# Side-chain swaps in a minibinder against a YbgC/FadM family thioesterase

The target is a YbgC/FadM family acyl-CoA thioesterase from Acidobacteriaceae.

Target sequence: MTDRDRVLEQGYAETRVRVRYAETDQMGVVYHANYLVWFEVGRVEMMRQLGLDYKDMERDEGALIAVVEATARYKAPARYDDELVIRTRLANVRASILRFKYEVLRVADETLLCEGETVHLVVGRDMRRRMLPERYIEQFGPLMLRMVKAEPS

Starting binder sequence: SEGINRAARGAVATLARYLDDPDGQAEVTRAVELLGRLLERDSGRLSRRVIRSINAAIIRYVLENLDDPENEAARLALEIYERHEPLFEAARR

Structure prediction before any mutation:
Amino acid sequence: MTDRDRVLEQGYAETRVRVRYAETDQMGVVYHANYLVWFEVGRVEMMRQLGLDYKDMERDEGALIAVVEATARYKAPARYDDELVIRTRLANVRASILRFKYEVLRVADETLLCEGETVHLVVGRDMRRRMLPERYIEQFGPLMLRMVKAEPS
Amino acid sequence: SEGINRAARGAVATLARYLDDPDGQAEVTRAVELLGRLLERDSGRLSRRVIRSINAAIIRYVLENLDDPENEAARLALEIYERHEPLFEAARR
């Protein structure tokens, strides 16, 4: 089973990270801004698992995926040396807008630590809106359309 | 074969032109119906590049419009996608 097949079947990608000392505050709890970095880690890894390389998109298509909104809801603390899994799913795709959702869990006990969302606009290097390239539609489309088929109303 | 691929590209352009324009539904319906016929009857004469373009155009249209219950063109487009998903997956490789 390929990584792409797994993402399509389960509807999300998983990425593991281990909390480093530099990511914690003086109380030994992960400083909240690091979750936004982990959202990016998960998003980039999801694209890689789908056979997409963001660097190639920038180079070959001149298309950038710019973050225009990010939200996080913190449910429980993470601590130094916790192993975390980031579950990243594609929540919405439009012509030039992408929405991702995230859940960050501690591997040891499956505790939900954080959930969040990012919204992106596809732009050129001139920061003007453009359509998501065909290669990305080919990979993201089946994810979204399988969700529509699974929800008959 | 060149004529069939040109017709498919024209229909793809129609979907793109009316992507979020509810006034274009009649034009889009005709384009989707044409694509459905070409995929059903002439898939062996469509180039791989054109099949991929059809796939992307249909997916984009459905994703932009399926939440409108009055957009019959979007529902037809989704049906065509589902019927031909194996062809689209094969062309992607």

Every structure and binding outcome here comes from computation, and none from measurement.

## Isoleucine 59 to leucine

The first design swaps isoleucine 59 to leucine in binder helix 3, where Ile59 rests against target Ile137 and Gly141. Upon this swap, the complex is predicted to form more readily. Leu59 keeps both contacts and reaches target Pro142, although binder Glu64 loses its packing against target Ala95. Leucine branches farther from the backbone, which may fit this shallow nonpolar surface better. This becomes the working design.

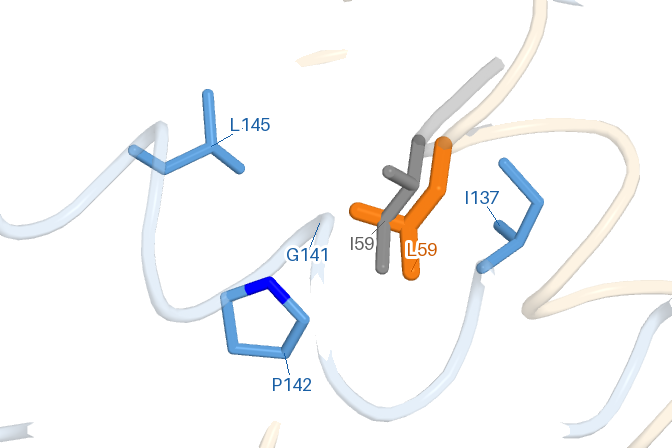
Isoleucine 59 to leucine near target Ile137, Gly141, Pro142 and Leu145, with the old side chain gray, the new one orange and target residues blue. Throughout, dashed lines are the polar contacts of just the one model drawn; the text goes by what most predictions agree on, which may be fewer bonds.

## Valine 62 to isoleucine and alanine 73 to proline

Binder Val62 in helix 3 only grazes target Leu145, and Ala73 in helix 4 has no lasting target contact. Following both swaps, predicted affinity is about level with the working design. Ile62 still only grazes Leu145 and Pro73 gains no partner, so the interface seems little changed. Neither swap is kept.

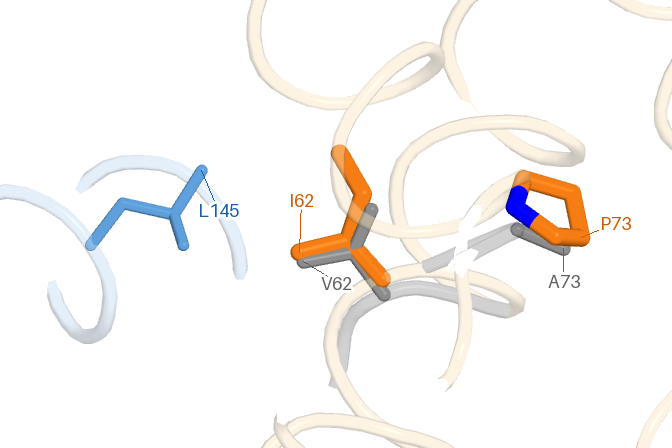
Valine 62 to isoleucine and alanine 73 to proline, with target Leu145.

## Tyrosine 81 to lysine

Tyr81 in binder helix 4 lies against target Leu145. Swapping it to lysine brings predicted binding down. Lys81 leaves Leu145 and just brushes target Pro142, while binder Ser53 gains a hydrogen bond to target Glu134. A flexible, charged chain probably covers leucine less well than an aromatic ring. Tyr81 stays.

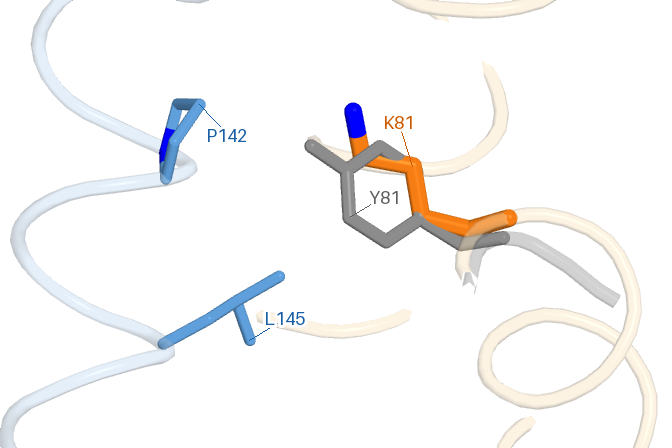
Tyrosine 81 to lysine, with target Pro142 and Leu145.

## Leucine 59 to phenylalanine and glutamate 64 to lysine

Binder Leu59 contacts target Ile137, Gly141 and Pro142. Glu64, also in helix 3, leans on target Arg94 and hydrogen-bonds to the Ala95 backbone. After both swaps, the binder is expected to bind far more loosely. No reliable bound arrangement emerges, so new contacts cannot be assigned. Crowding at 59 and a positive charge near Arg94 could both contribute. The pair is dropped.

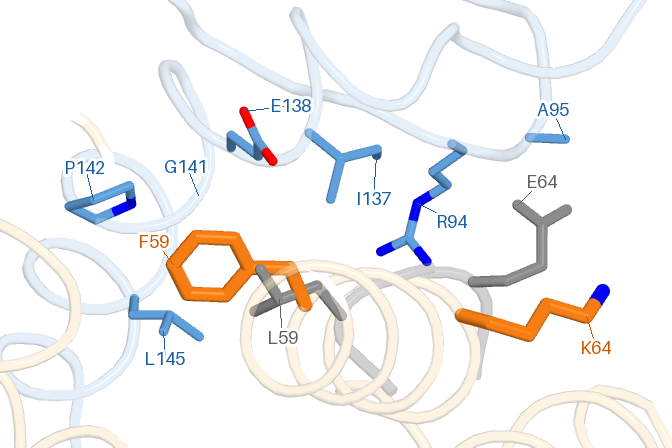
Leucine 59 to phenylalanine and glutamate 64 to lysine, with target residues including Arg94, Ala95, Ile137 and Gly141.

## Aspartate 20 to asparagine and arginine 92 to isoleucine

Binder Asp20 is a loop residue with no regular target partner. Arg92 in helix 4 touches target Glu138 and Gln139 but sits near the positive target Arg4. The double variant is predicted to be a stronger binder. Ile92 packs against Glu138, and Asn20 remains out of contact. Relief of repulsion from Arg4 is plausible, though the effects of the two swaps cannot be separated. Both enter the working design.

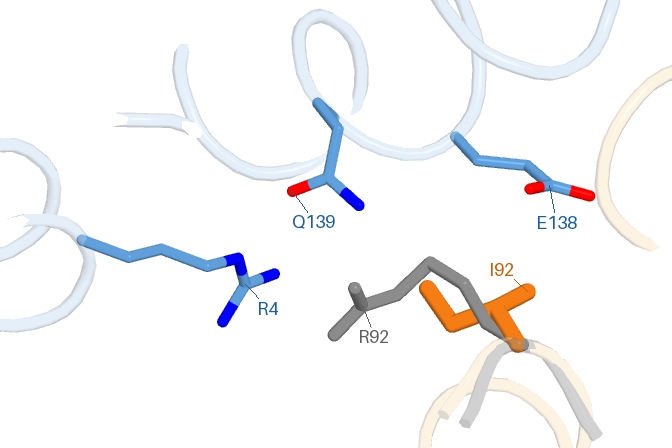
Arginine 92 to isoleucine, with target Arg4, Glu138 and Gln139.

## Glutamate 64 to aspartate

Binder Glu64 meets the target loop at Arg94 and the Ala95 backbone. Following its swap to aspartate, the modelled complex is less stable. Asp64 keeps these contacts, adds packing on Ala95, and takes over the backbone hydrogen bond to Arg94 from binder Leu63. The shorter acid may strain the fit, but the contacts give no clear cause. Glu64 is retained.

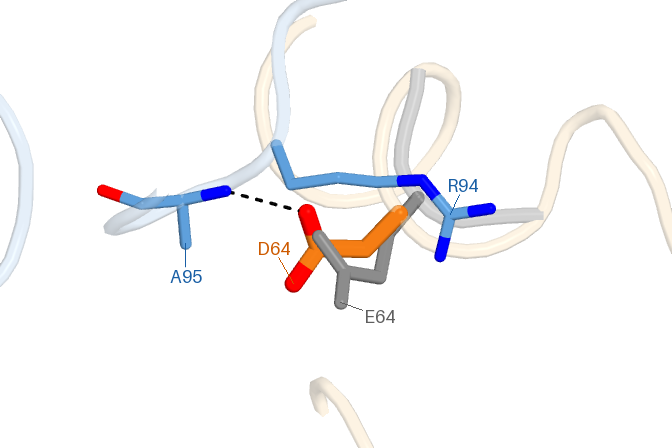
Glutamate 64 to aspartate, with target Arg94 and Ala95.

## Leucine 63 to glutamine

Leu63 in binder helix 3 nestles against target Val93 and Met144, and its backbone hydrogen-bonds to Arg94. Upon the swap to glutamine, the complex is predicted to form far less readily. Gln63 still touches both nonpolar residues and hydrogen-bonds to the Val93 backbone, but binder Glu64 slips off Arg94. Burying an amide in this greasy site probably costs more than the new bond repays. Leu63 remains.

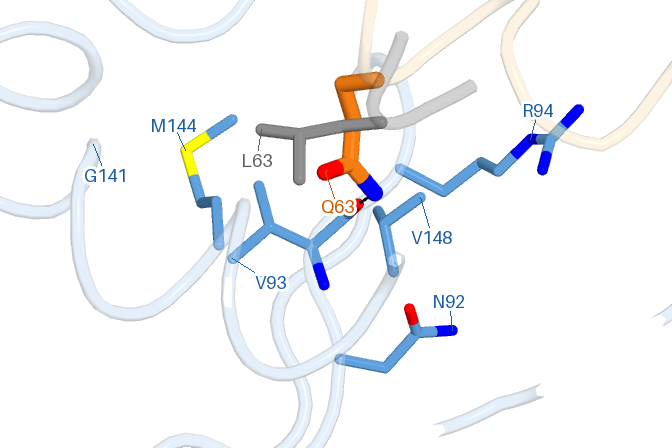
Leucine 63 to glutamine, with target residues including Val93, Arg94 and Met144.

## Arginine 60 to glutamine

Arg60 in binder helix 3 lies along target Met131 and Ile137 and hydrogen-bonds to the Leu132 backbone. With glutamine here, predicted affinity decreases from that of the working design. Gln60 keeps only the Ile137 contact. It seems too short to provide both arginine's packing and its distant hydrogen bond, and it is not adopted.

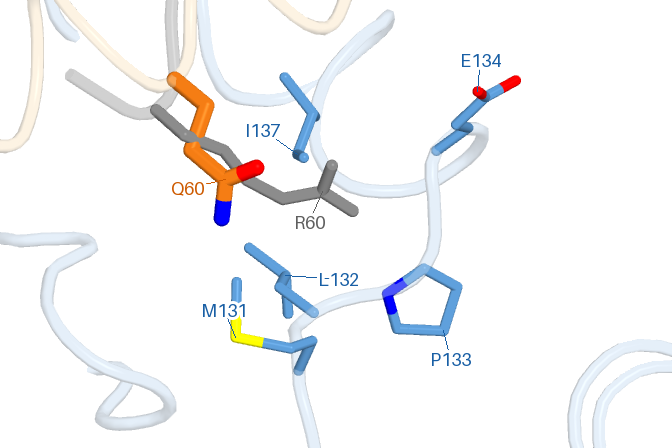
Arginine 60 to glutamine, with target residues including Met131, Leu132 and Ile137.

## Glutamate 64 to arginine

This swap reverses the charge of binder Glu64, which touches target Arg94 and Ala95. Predicted binding goes down. Arg64 finds no stable partner, and binder Arg60 and Leu63 lose their hold on target Met131 and Val93, respectively, despite new packing on target Leu145 and Val148. Repulsion from Arg94 may displace the helix. The working design is unchanged.

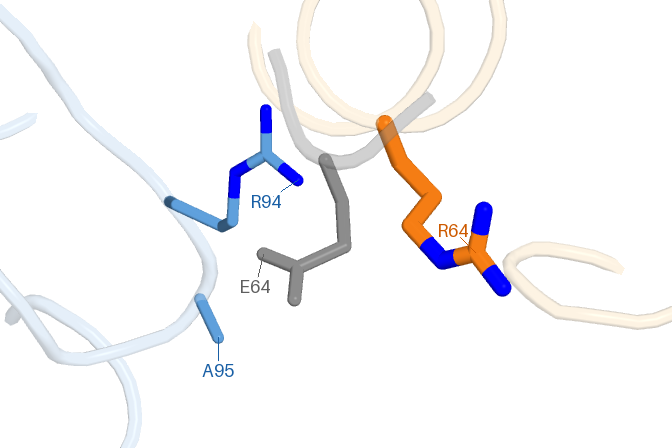
Glutamate 64 to arginine, with target Arg94 and Ala95.

## Aspartate 67 to leucine and tyrosine 81 to methionine

Asp67, in the binder loop after helix 3, forms a salt bridge with target Arg94, while Tyr81 covers target Leu145. After both swaps, the binder is expected to bind much more loosely. Leu67 only skims target Val148, Met81 hardly reaches Leu145, and binder Leu63 loses its backbone bond to Arg94. Giving up an ion pair and aromatic packing together is the likely cause, in unknown proportions. Both swaps are discarded.

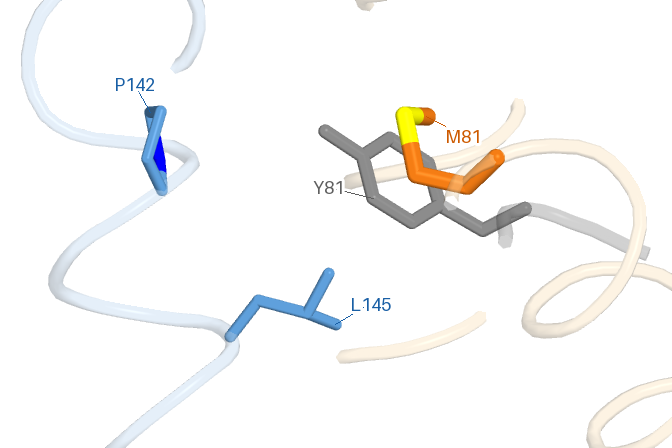
Tyrosine 81 to methionine, with target Pro142 and Leu145.

## Glutamate 64 to aspartate and aspartate 67 to glutamate

Binder Glu64 contacts target Arg94 and Ala95, and Asp67 pairs with Arg94. The variant that exchanges these acids is a weaker binder in the prediction. Glu67 preserves the salt bridge, and Asp64 touches both target residues. Since Asp64 alone also lowers predicted binding, the longer acid at 67 apparently fails to compensate. Neither is carried forward.

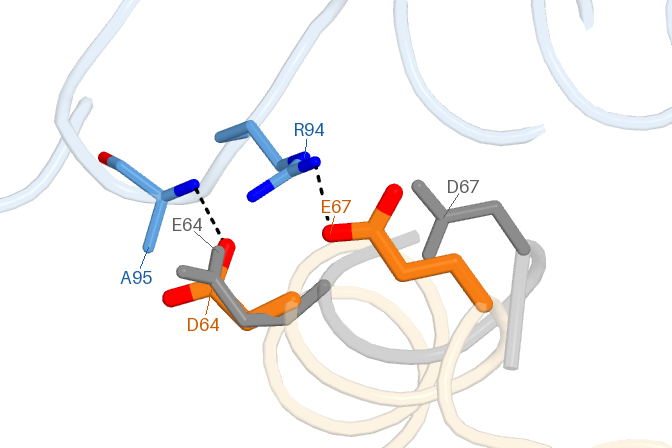
Glutamate 64 to aspartate and aspartate 67 to glutamate, with target Arg94 and Ala95.

## Serine 43 to alanine and glutamate 64 to aspartate

Ser43 in binder helix 2 makes no consistent target contact, whereas Glu64 engages target Arg94 and Ala95. Following these swaps, the computed complex is less stable. Ala43 gains no contact, and Asp64 again touches both loop residues. The result resembles that of Asp64 alone, suggesting that Ala43 does little. The pair is set aside.

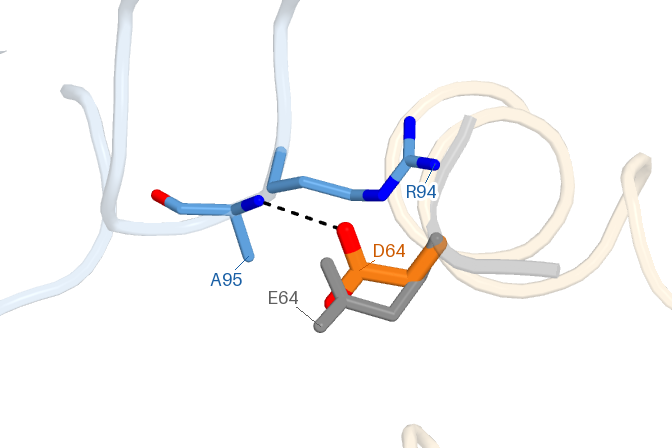
Glutamate 64 to aspartate, with target Arg94 and Ala95.

## Leucine 59 to phenylalanine

In the working design, binder Leu59 sits on target Ile137 and Gly141. Upon its swap to phenylalanine alone, the complex is predicted to form less readily. Phe59 contacts Gly141 and Pro142 but loses Ile137, while binder Glu85 gains a salt bridge with target Arg146. The rigid ring may be too bulky here. This loss is smaller than the earlier one with Lys64, hinting that lysine added to it. Leu59 stays.

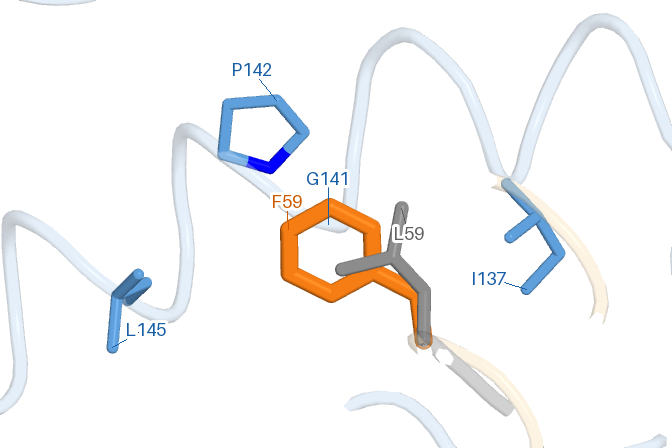
Leucine 59 to phenylalanine, with target Ile137, Gly141, Pro142 and Leu145.

## Arginine 52 to glutamine

Arg52 in binder helix 3 forms a salt bridge with target Glu138. Following the swap to glutamine, predicted affinity decreases sharply. Gln52 scarcely meets Glu138, and binder Glu64 loses its packing on target Arg94. The ion pair probably anchors this end of the helix in a way that a shorter, neutral residue cannot. Arg52 is retained.

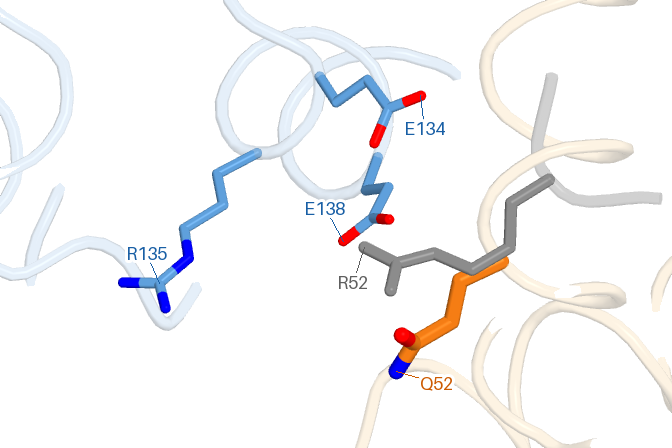
Arginine 52 to glutamine, with target Glu134, Arg135 and Glu138.

## Glutamate 64 to valine

Binder Glu64 packs against target Arg94 and hydrogen-bonds to the Ala95 backbone. Valine in its place takes predicted binding down. Val64 holds no persistent contact, and binder Leu63 leaves target Val93. A short nonpolar side chain appears unable to reach the loop and offers no hydrogen bond. The swap is dropped.

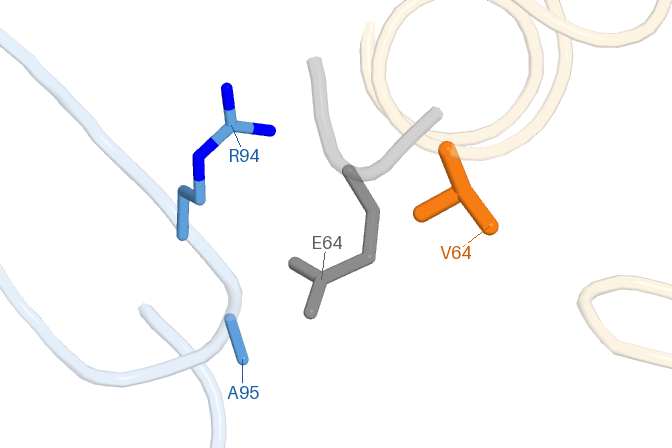
Glutamate 64 to valine, with target Arg94 and Ala95.

## Asparagine 55 to histidine

Asn55 in binder helix 3 lightly brushes target Glu138. After the swap to histidine, the binder is expected to bind more loosely. Yet His55 packs against Glu138, and binder Leu59, Leu63 and Glu64 add contacts with target Pro142, Leu145 and Ala95, respectively. These gains leave the outcome unexplained. Asn55 remains.

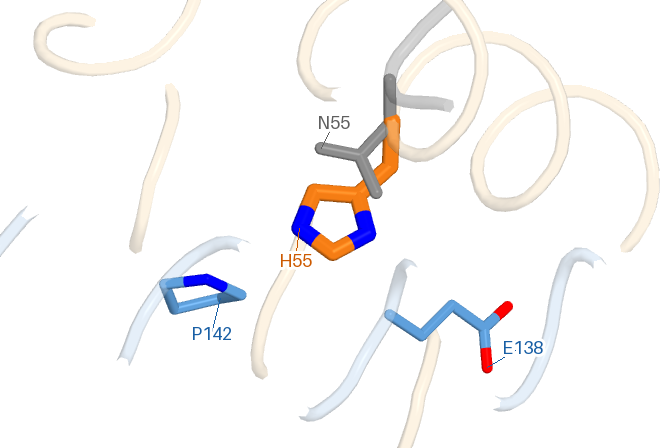
Asparagine 55 to histidine, with target Glu138 and Pro142.

## Glutamate 64 to serine

Here a small hydroxyl side chain replaces binder Glu64, the partner of target Arg94 and Ala95. This variant is modelled as a weaker binder than the working design. Ser64 makes only a backbone hydrogen bond to Arg94. Together with the other swaps here, this suggests that both glutamate's length and its charge matter. Serine is not kept.

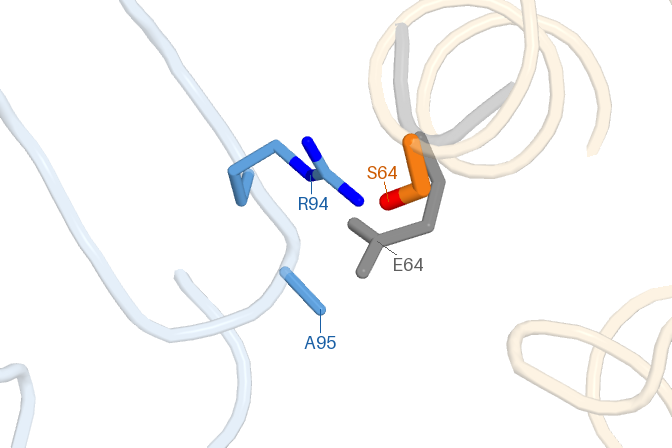
Glutamate 64 to serine, with target Arg94 and Ala95.

## Asparagine 71 to histidine

Asn71 lies in the binder loop between helices 3 and 4, without a sustained target contact. Following its swap to histidine, the predicted complex is more stable. His71 has no such contact either, so direct interactions do not explain the gain, though an effect on loop shape is possible. The swap joins the working design.

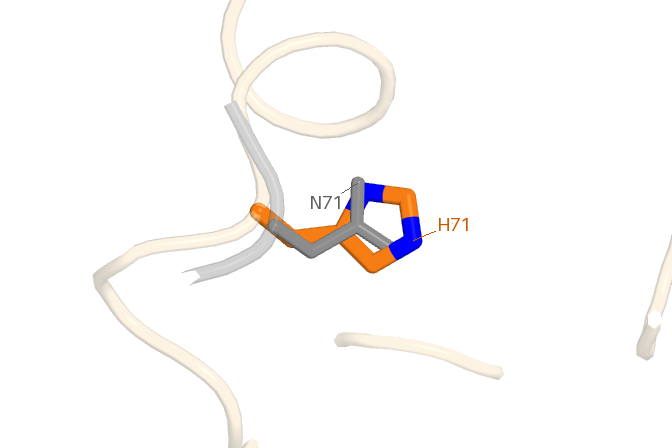
Asparagine 71 to histidine, with no target residue near enough to draw.

## The resulting binder and what the target favors

The best design carries aspartate 20 to asparagine, isoleucine 59 to leucine, asparagine 71 to histidine and arginine 92 to isoleucine. It is predicted to bind far better than the starting binder, with a confidently modelled interface.

Final binder sequence: SEGINRAARGAVATLARYLNDPDGQAEVTRAVELLGRLLERDSGRLSRRVIRSINAAILRYVLENLDDPEHEAARLALEIYERHEPLFEAAIR

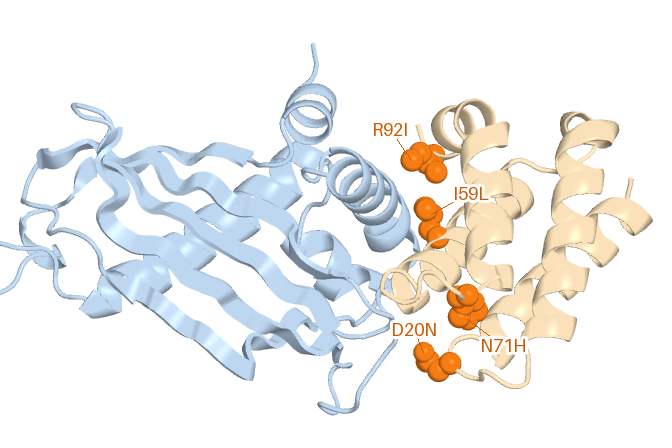
The whole final complex, with the target pale blue, the binder pale orange and side chains that differ from the start as orange spheres.

The predictions favor a nonpolar center held between polar anchors, mostly on binder helix 3. The center prefers leucine at 59 against target Ile137 and Gly141, leucine at 63 against Val93 and Met144, and tyrosine at 81 over Leu145. On one side, binder Arg52 pairs with target Glu134 and Glu138, while Arg60 supplies the reach to Met131 and the Leu132 backbone. On the other, the target's Arg94–Ala95 loop favors glutamate at 64 and probably an acid at 67.

In helix 4, binder Glu82 and Glu89 form modelled salt bridges with target Lys149 and Arg4, though neither is varied. An uncharged residue at 92 may suit the surroundings of Arg4, and His71 is favored for reasons the contacts do not show.

The predictions disfavor polar or charged replacements in the center, a bulky ring at 59, histidine at 55, glutamine in place of either anchoring arginine, and every tested alternative to Glu64, even aspartate. Additional contacts alone do not ensure better predicted binding.